The target was a thioesterase superfamily protein.

Target sequence: MTRDVLTINDAELAARMQVTVLSASVSEVVEQIPTAGSLQPFGVLHGGANAFLVEDAASRLALLNAPEGRIAVGTELNISQLAPNLTGTATAYAKVIRAGHRSLTAHVDIVDAENELTATGRMTCVFIRQPGQ

Starting antibody Fv, with heavy chain (HC) and light chain (LC) each numbered sequentially: VH: QITLKESGPTLVKPTQTLTLTCTFSGFSLSDVGMVASWIRQPPGKALEWLASIFVTDLERYNPSLKSRLTVTKDTSKNQVVLTMTNMDPVDTATYYCARNRKGGFAYWGQGTLVTVSS VL: DIQMTQSPSSLSTSVGDRVTITCRASQDISNKLAWYQQKPGKAPKLLIYDASKLQSGVASRFSGSGSGTDFTFTISSLQPEDVATYFCQQYGPIELTFGQGTKLEIK

The predicted pose of the binder on its target:
């Protein structure tokens, strides 16, 4: 169930956030959202959008590493907000810190359209049996 | 005042590995906004981006050269290191380090010419 | 892979003339474009970022415009010290690419 990470999360929240996956492999996922539609009142990207990107990019990376017949479920999310994003996009770079048989921990950096680091985070996922299988 | 200086060999034989060091002054590689990059320019040709490294050790590589490149940093020495494997005469170029700042590369080293020949 | 194509490849003109150089991206890059000046034997100097914003300490005769795929760099009144090669550069999330350059000379 991890054959096409580009489409598995495209419905619901990812569609509302307009996620585009730019690159994906077992070692790294790169994805992007527009900042339009996710701004706080003063025109800066909402910090929650960065947290969404950590969750979504790491979940896609974990799914690519999941054993056959299993899915990845997030158990811990950490983010530090480092700088405001006043640009048109936010891009997440998710990399594997540790991949085990039962879990994966990813590091995720968020970069604005001017290549400035705006947030950094970590997410741990566990692999569970796919529901209804 | 921010300065960058490249150091390393100026002559390398084909198939050897090139290692270049960039030493930064006037800002710290621990700065949140730190992005350090390597760019090369063959004589009379266009600039080519090689690699970038962020304060968090996020590494970005030119996709066409990724298998040959490694970028690392040593924060205690304020240095960034580029390693490029399997050098070939077509890799003869001036190698620059640079710092990205909003909207481009605002700070550049003077560059070092690396010649690859037998 | 985003390719940047500059035009013209070289240009010879007179002091005081208006100079226009164009850069085309192979796909939409929004305003993620910079312009550089490079003199022989020297590192590039950043002039323009985000397509149209002037870098600190750069003379106001330099300007840029455009978005999407088509970008223009202008020197409003060419000065003798502007003899150089000029490059555009896109900056995106996957790779950074430069135009091949435009060599500017004075007649």

All structures and outcomes here were computed, and none was measured at the bench.

The first mutant carried HC F54W in CDR-H2, where the phenylalanine rested against target V111. With this substitution, affinity was predicted to increase greatly. The tryptophan kept that contact and hydrogen-bonded to the backbone of target N115. HC R60 exchanged its hydrogen bond to target N115 for a salt bridge with target E28, and HC T56 left target T120. The indole probably helped by combining an aromatic face with a donor that phenylalanine lacks. This mutant became the running best.

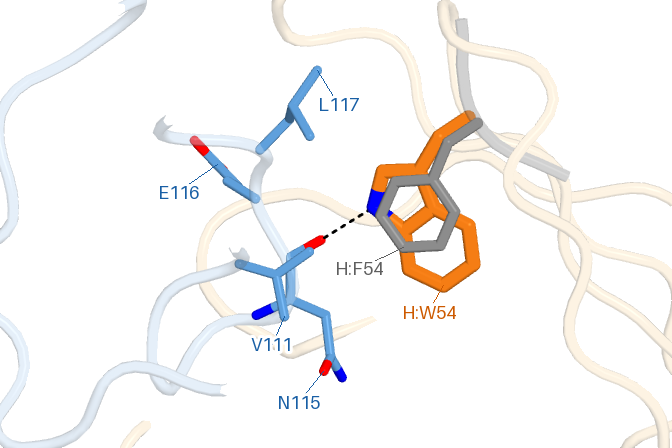
HC F54W beside target V111 and N115, with the old side chain gray, the new one orange and target residues blue. Throughout, dashed lines are the polar contacts of just the one model drawn; a bond that most other predictions lack is treated as absent in the text.

HC G103D replaced a CDR-H3 glycine whose backbone hydrogen-bonded to that of target E114. Versus the running best, this mutant was predicted to be much the weaker binder. It could not be placed reliably on the target. Aspartate may have crowded the close approach of the backbones, or been repelled by the glutamate.

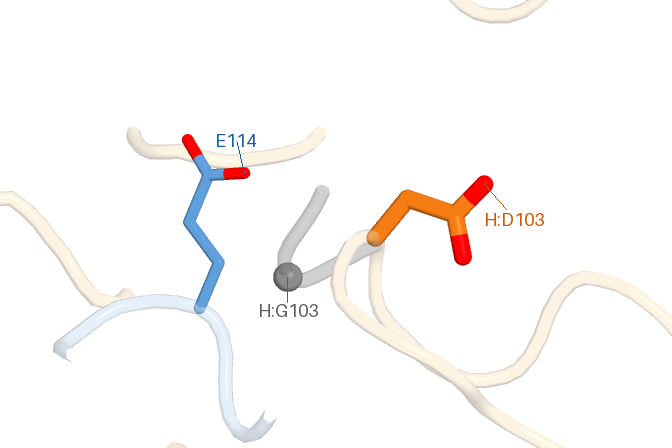
HC G103D beside target E114.

In CDR-L3, LC L96W replaced a leucine that only grazed target N115. Following the substitution, the antibody was modelled as binding more strongly. The tryptophan packed against target N115, and LC Y91 gained a backbone hydrogen bond to the same residue. HC T56 regained target T120, while LC P93 lost target T91. The larger ring apparently spanned a gap that leucine had left open, and it was carried forward.

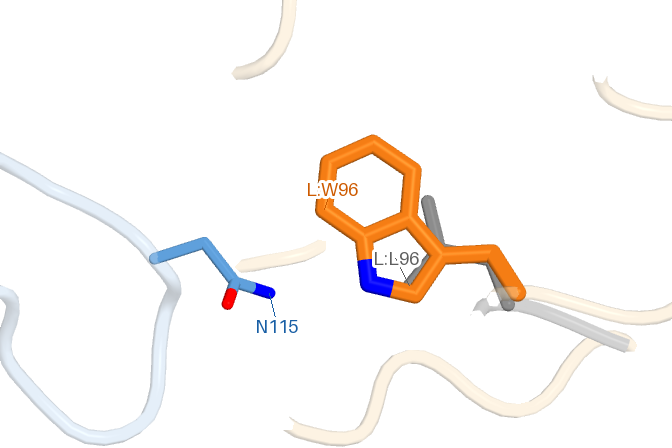
LC L96W beside target N115.

The next mutant combined HC V35Q, at a CDR-H1 valine just within reach of target N115, with LC W96L, at the tryptophan lying against that asparagine. With both substitutions, affinity was expected to decrease. Both new side chains merely brushed target N115, and the LC Y91 hydrogen bond disappeared, although LC P93 and I94 picked up target T91 and L22, respectively. Removing the tryptophan plausibly explained the decline, but the glutamine's own effect was not isolated.

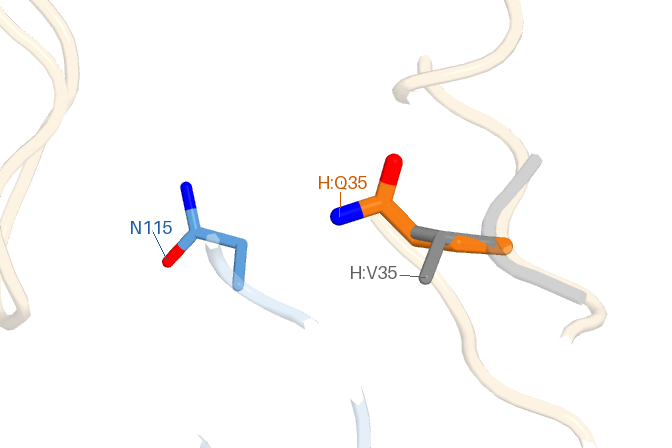
HC V35Q beside target N115.

LC Y49H and LC I94L came together. The framework tyrosine had only marginal contact with target E114, while the CDR-L3 isoleucine lay against target V30. Compared with the running best, the double mutant was computed to be the stronger binder. The histidine remained peripheral, the leucine reached target L22 as well as V30, and HC D57 gained a backbone hydrogen bond to target K95. Better coverage of the hydrophobic patch was a likely reason, though neither substitution was tested alone. Both entered the running best.

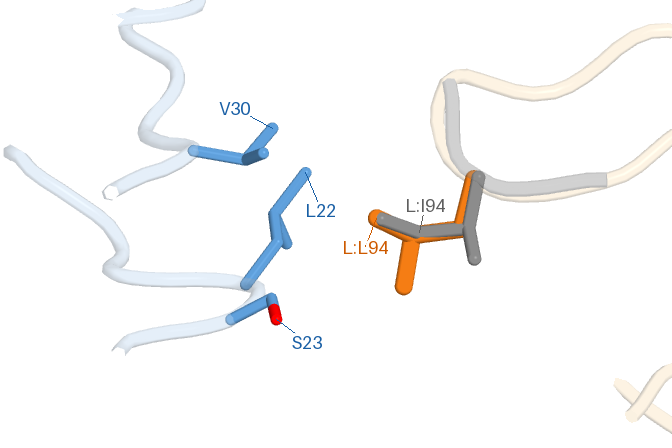
LC I94L beside target L22, S23 and V30.

HC R60Q altered a CDR-H2 arginine that formed a salt bridge with target E28 and leaned on target Y93. After this change, the antibody was predicted to bind far more weakly. No dependable bound arrangement emerged. Glutamine, shorter and neutral, could not supply the ion pair, which suggested that the charge or reach of arginine mattered.

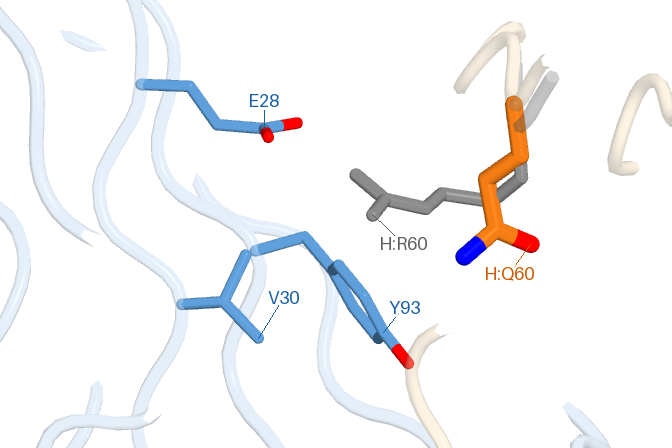
HC R60Q overlaid on the earlier design's pose, with target E28, V30 and Y93.

Nearby, HC L58K replaced a leucine that packed against target Y93 and D109 and made a backbone hydrogen bond to the latter. With lysine there, affinity was expected to fall steeply. The binding geometry was left uncertain. Although target D109 offered an opposite charge, the cost of burying an ammonium group, or the proximity of target K95, may have outweighed any attraction.

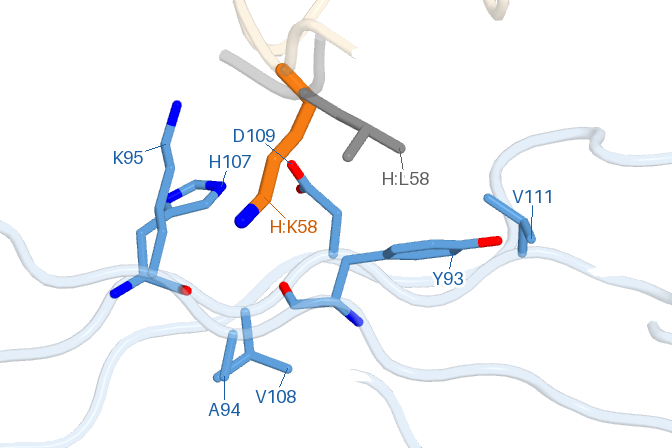
HC L58K overlaid on the earlier design's pose, with target Y93, K95, D109 and V111.

LC Y91R changed the CDR-L3 tyrosine that made a backbone hydrogen bond to target N115. Against the running best, this mutant was modelled as the weaker binder. The arginine bonded instead to the backbone of target A113. Meanwhile, LC K32 lost its packing against target A113, and HC K102 and LC D50 lost theirs against target E114. The new bond seemed poor compensation for a looser fit around this target loop.

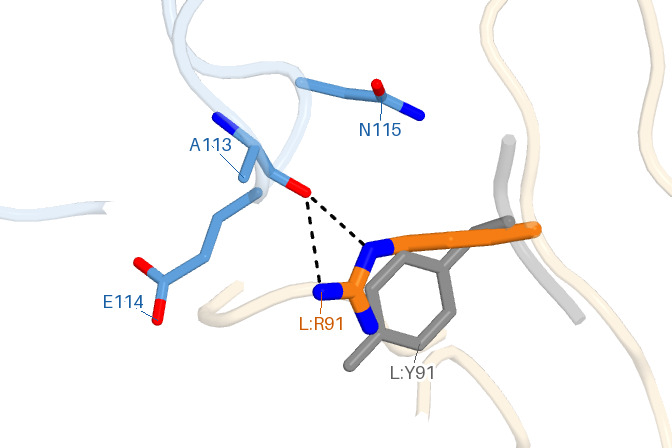
LC Y91R beside target A113, E114 and N115.

HC V55G was paired with LC P93M. The CDR-H2 valine skimmed target L117, whereas the CDR-L3 proline sat against target L22 and made a backbone hydrogen bond to target Y93. Following these substitutions, predicted binding was much weaker. The complex was too uncertain for contacts to be assigned. Both changes could have made their loops more flexible, and their effects could not be separated.

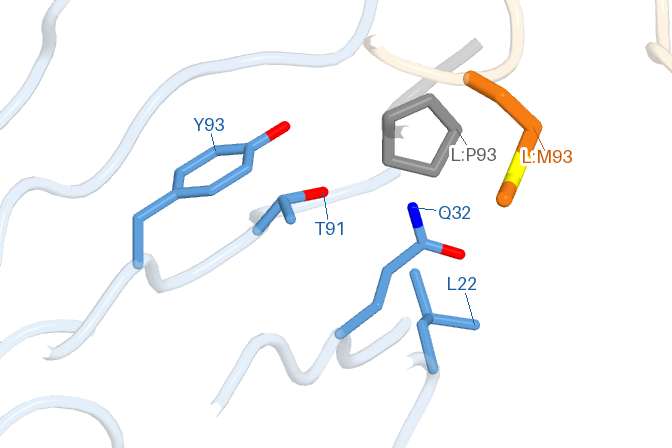
LC P93M overlaid on the earlier design's pose, with target L22, Q32, T91 and Y93.

HC D57N neutralized a CDR-H2 aspartate that had a backbone hydrogen bond to target K95. With the amide in place, affinity was predicted to stay about level. The asparagine made only glancing contact with target K95, implying that neither the bond nor the charge contributed much. The running best kept its aspartate.

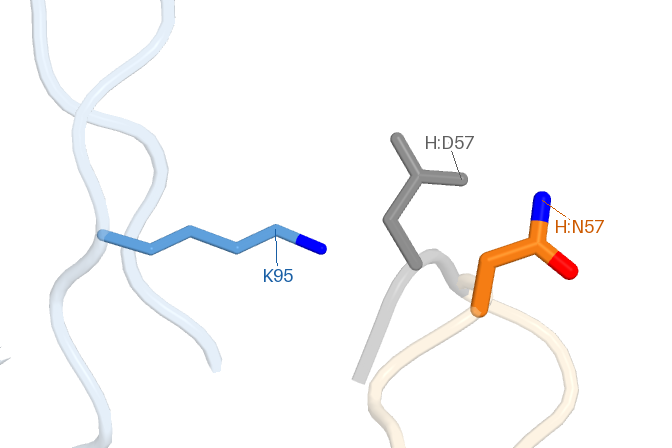
HC D57N beside target K95.

LC Y91W and LC P93L both lay in CDR-L3. The tyrosine and proline made backbone hydrogen bonds to target N115 and Y93, respectively, and the proline also touched target L22. Relative to the running best, this mutant was expected to be a far weaker binder. It had no trustworthy placement on the target. Loss of the proline's rigidity could account for both mutants that replaced it, but the bulk of tryptophan might also have interfered.

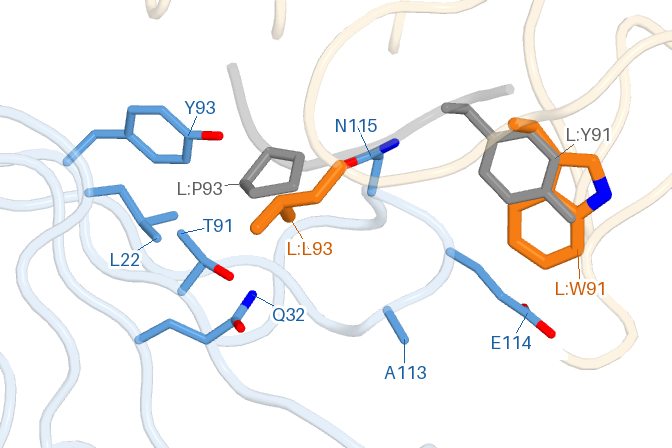
LC P93L and Y91W beside target L22, Y93, A113 and N115.

HC W54L exchanged the tryptophan that hydrogen-bonded to the backbone of target N115. After the exchange, the antibody was computed to bind much more weakly. No convincing complex was obtained. Leucine offered neither the indole's donor nor the flat surface shared by tryptophan and phenylalanine, and both features probably counted.

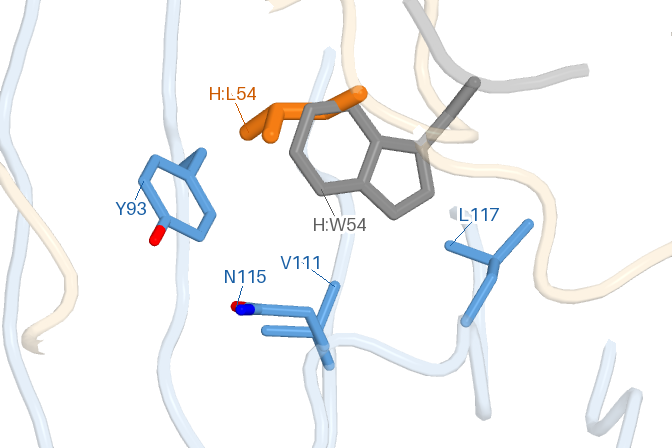
HC W54L beside target Y93, V111, N115 and L117.

HC D57E was combined with LC D50H. The HC aspartate had its backbone hydrogen bond to target K95, and the LC aspartate, in CDR-L2, lay against the like-charged target E114. With this pair, affinity was expected to remain much the same. The histidine packed against target E114 and hydrogen-bonded to it, while the new HC glutamate scarcely met target K95. The effects may have cancelled, or both may have been small. Neither substitution was retained.

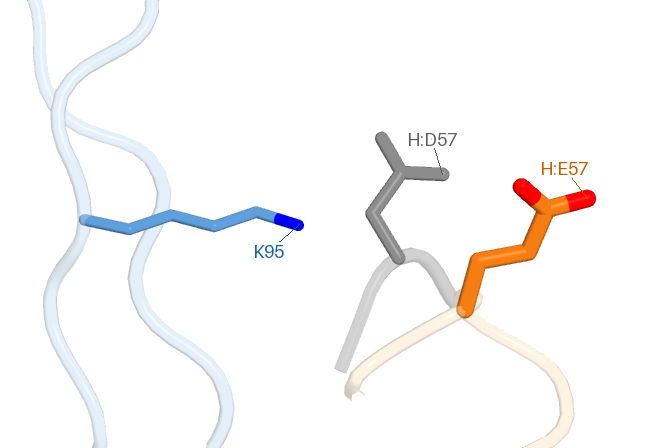
HC D57E beside target K95.

HC L58V shortened the leucine that lay against target Y93 and D109. Versus the running best, the valine mutant was predicted to be by far the weaker binder. Its position on the target could not be established with confidence. Taken with the lysine result, this suggested a need for leucine's particular shape, since hydrophobicity alone did not suffice.

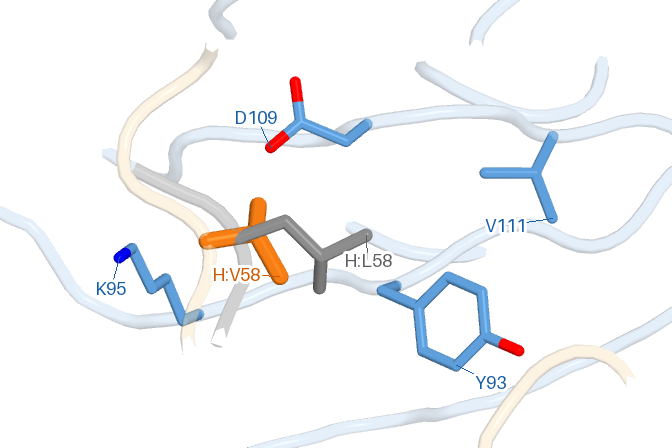
HC L58V overlaid on the earlier design's pose, with target Y93, K95, D109 and V111.

The best design overall carried HC F54W with LC Y49H, I94L and L96W. Its interface was modelled with confidence, and it was predicted to bind far more strongly than the starting antibody.

Final sequence: VH: QITLKESGPTLVKPTQTLTLTCTFSGFSLSDVGMVASWIRQPPGKALEWLASIWVTDLERYNPSLKSRLTVTKDTSKNQVVLTMTNMDPVDTATYYCARNRKGGFAYWGQGTLVTVSS VL: DIQMTQSPSSLSTSVGDRVTITCRASQDISNKLAWYQQKPGKAPKLLIHDASKLQSGVASRFSGSGSGTDFTFTISSLQPEDVATYFCQQYGPLEWTFGQGTKLEIK

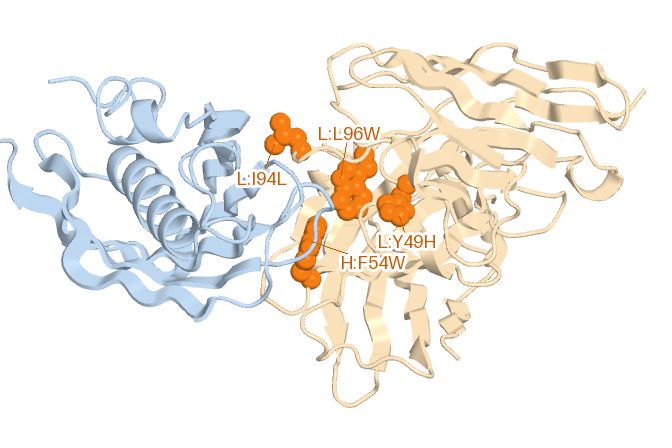
The final complex, with the target pale blue, the binder pale orange and side chains that differ from the start as orange spheres.

The predictions favored a binder that engaged both the target's A113–L117 loop and its neighboring strands. At the loop, they preferred tryptophans at HC 54 and LC 96, one donating a hydrogen bond to the backbone of target N115 and the other packing against that residue. Glycine at HC 103 and tyrosine at LC 91 completed the fit. On the strands, they favored leucine at HC 58 against target Y93 and D109, and arginine at HC 60 opposite target E28. Proline at LC 93 and leucine at LC 94 appeared to suit the patch around target L22, though that evidence came only from double mutants.

HC 57 tolerated conservative polar replacements, and removing the like charge at LC 50 brought no net predicted gain in the pairing tried. The changes to avoid were leucine in place of either tryptophan, aspartate at HC 103, arginine at LC 91, a charged or shorter side chain at HC 58, and loss of the arginine at HC 60.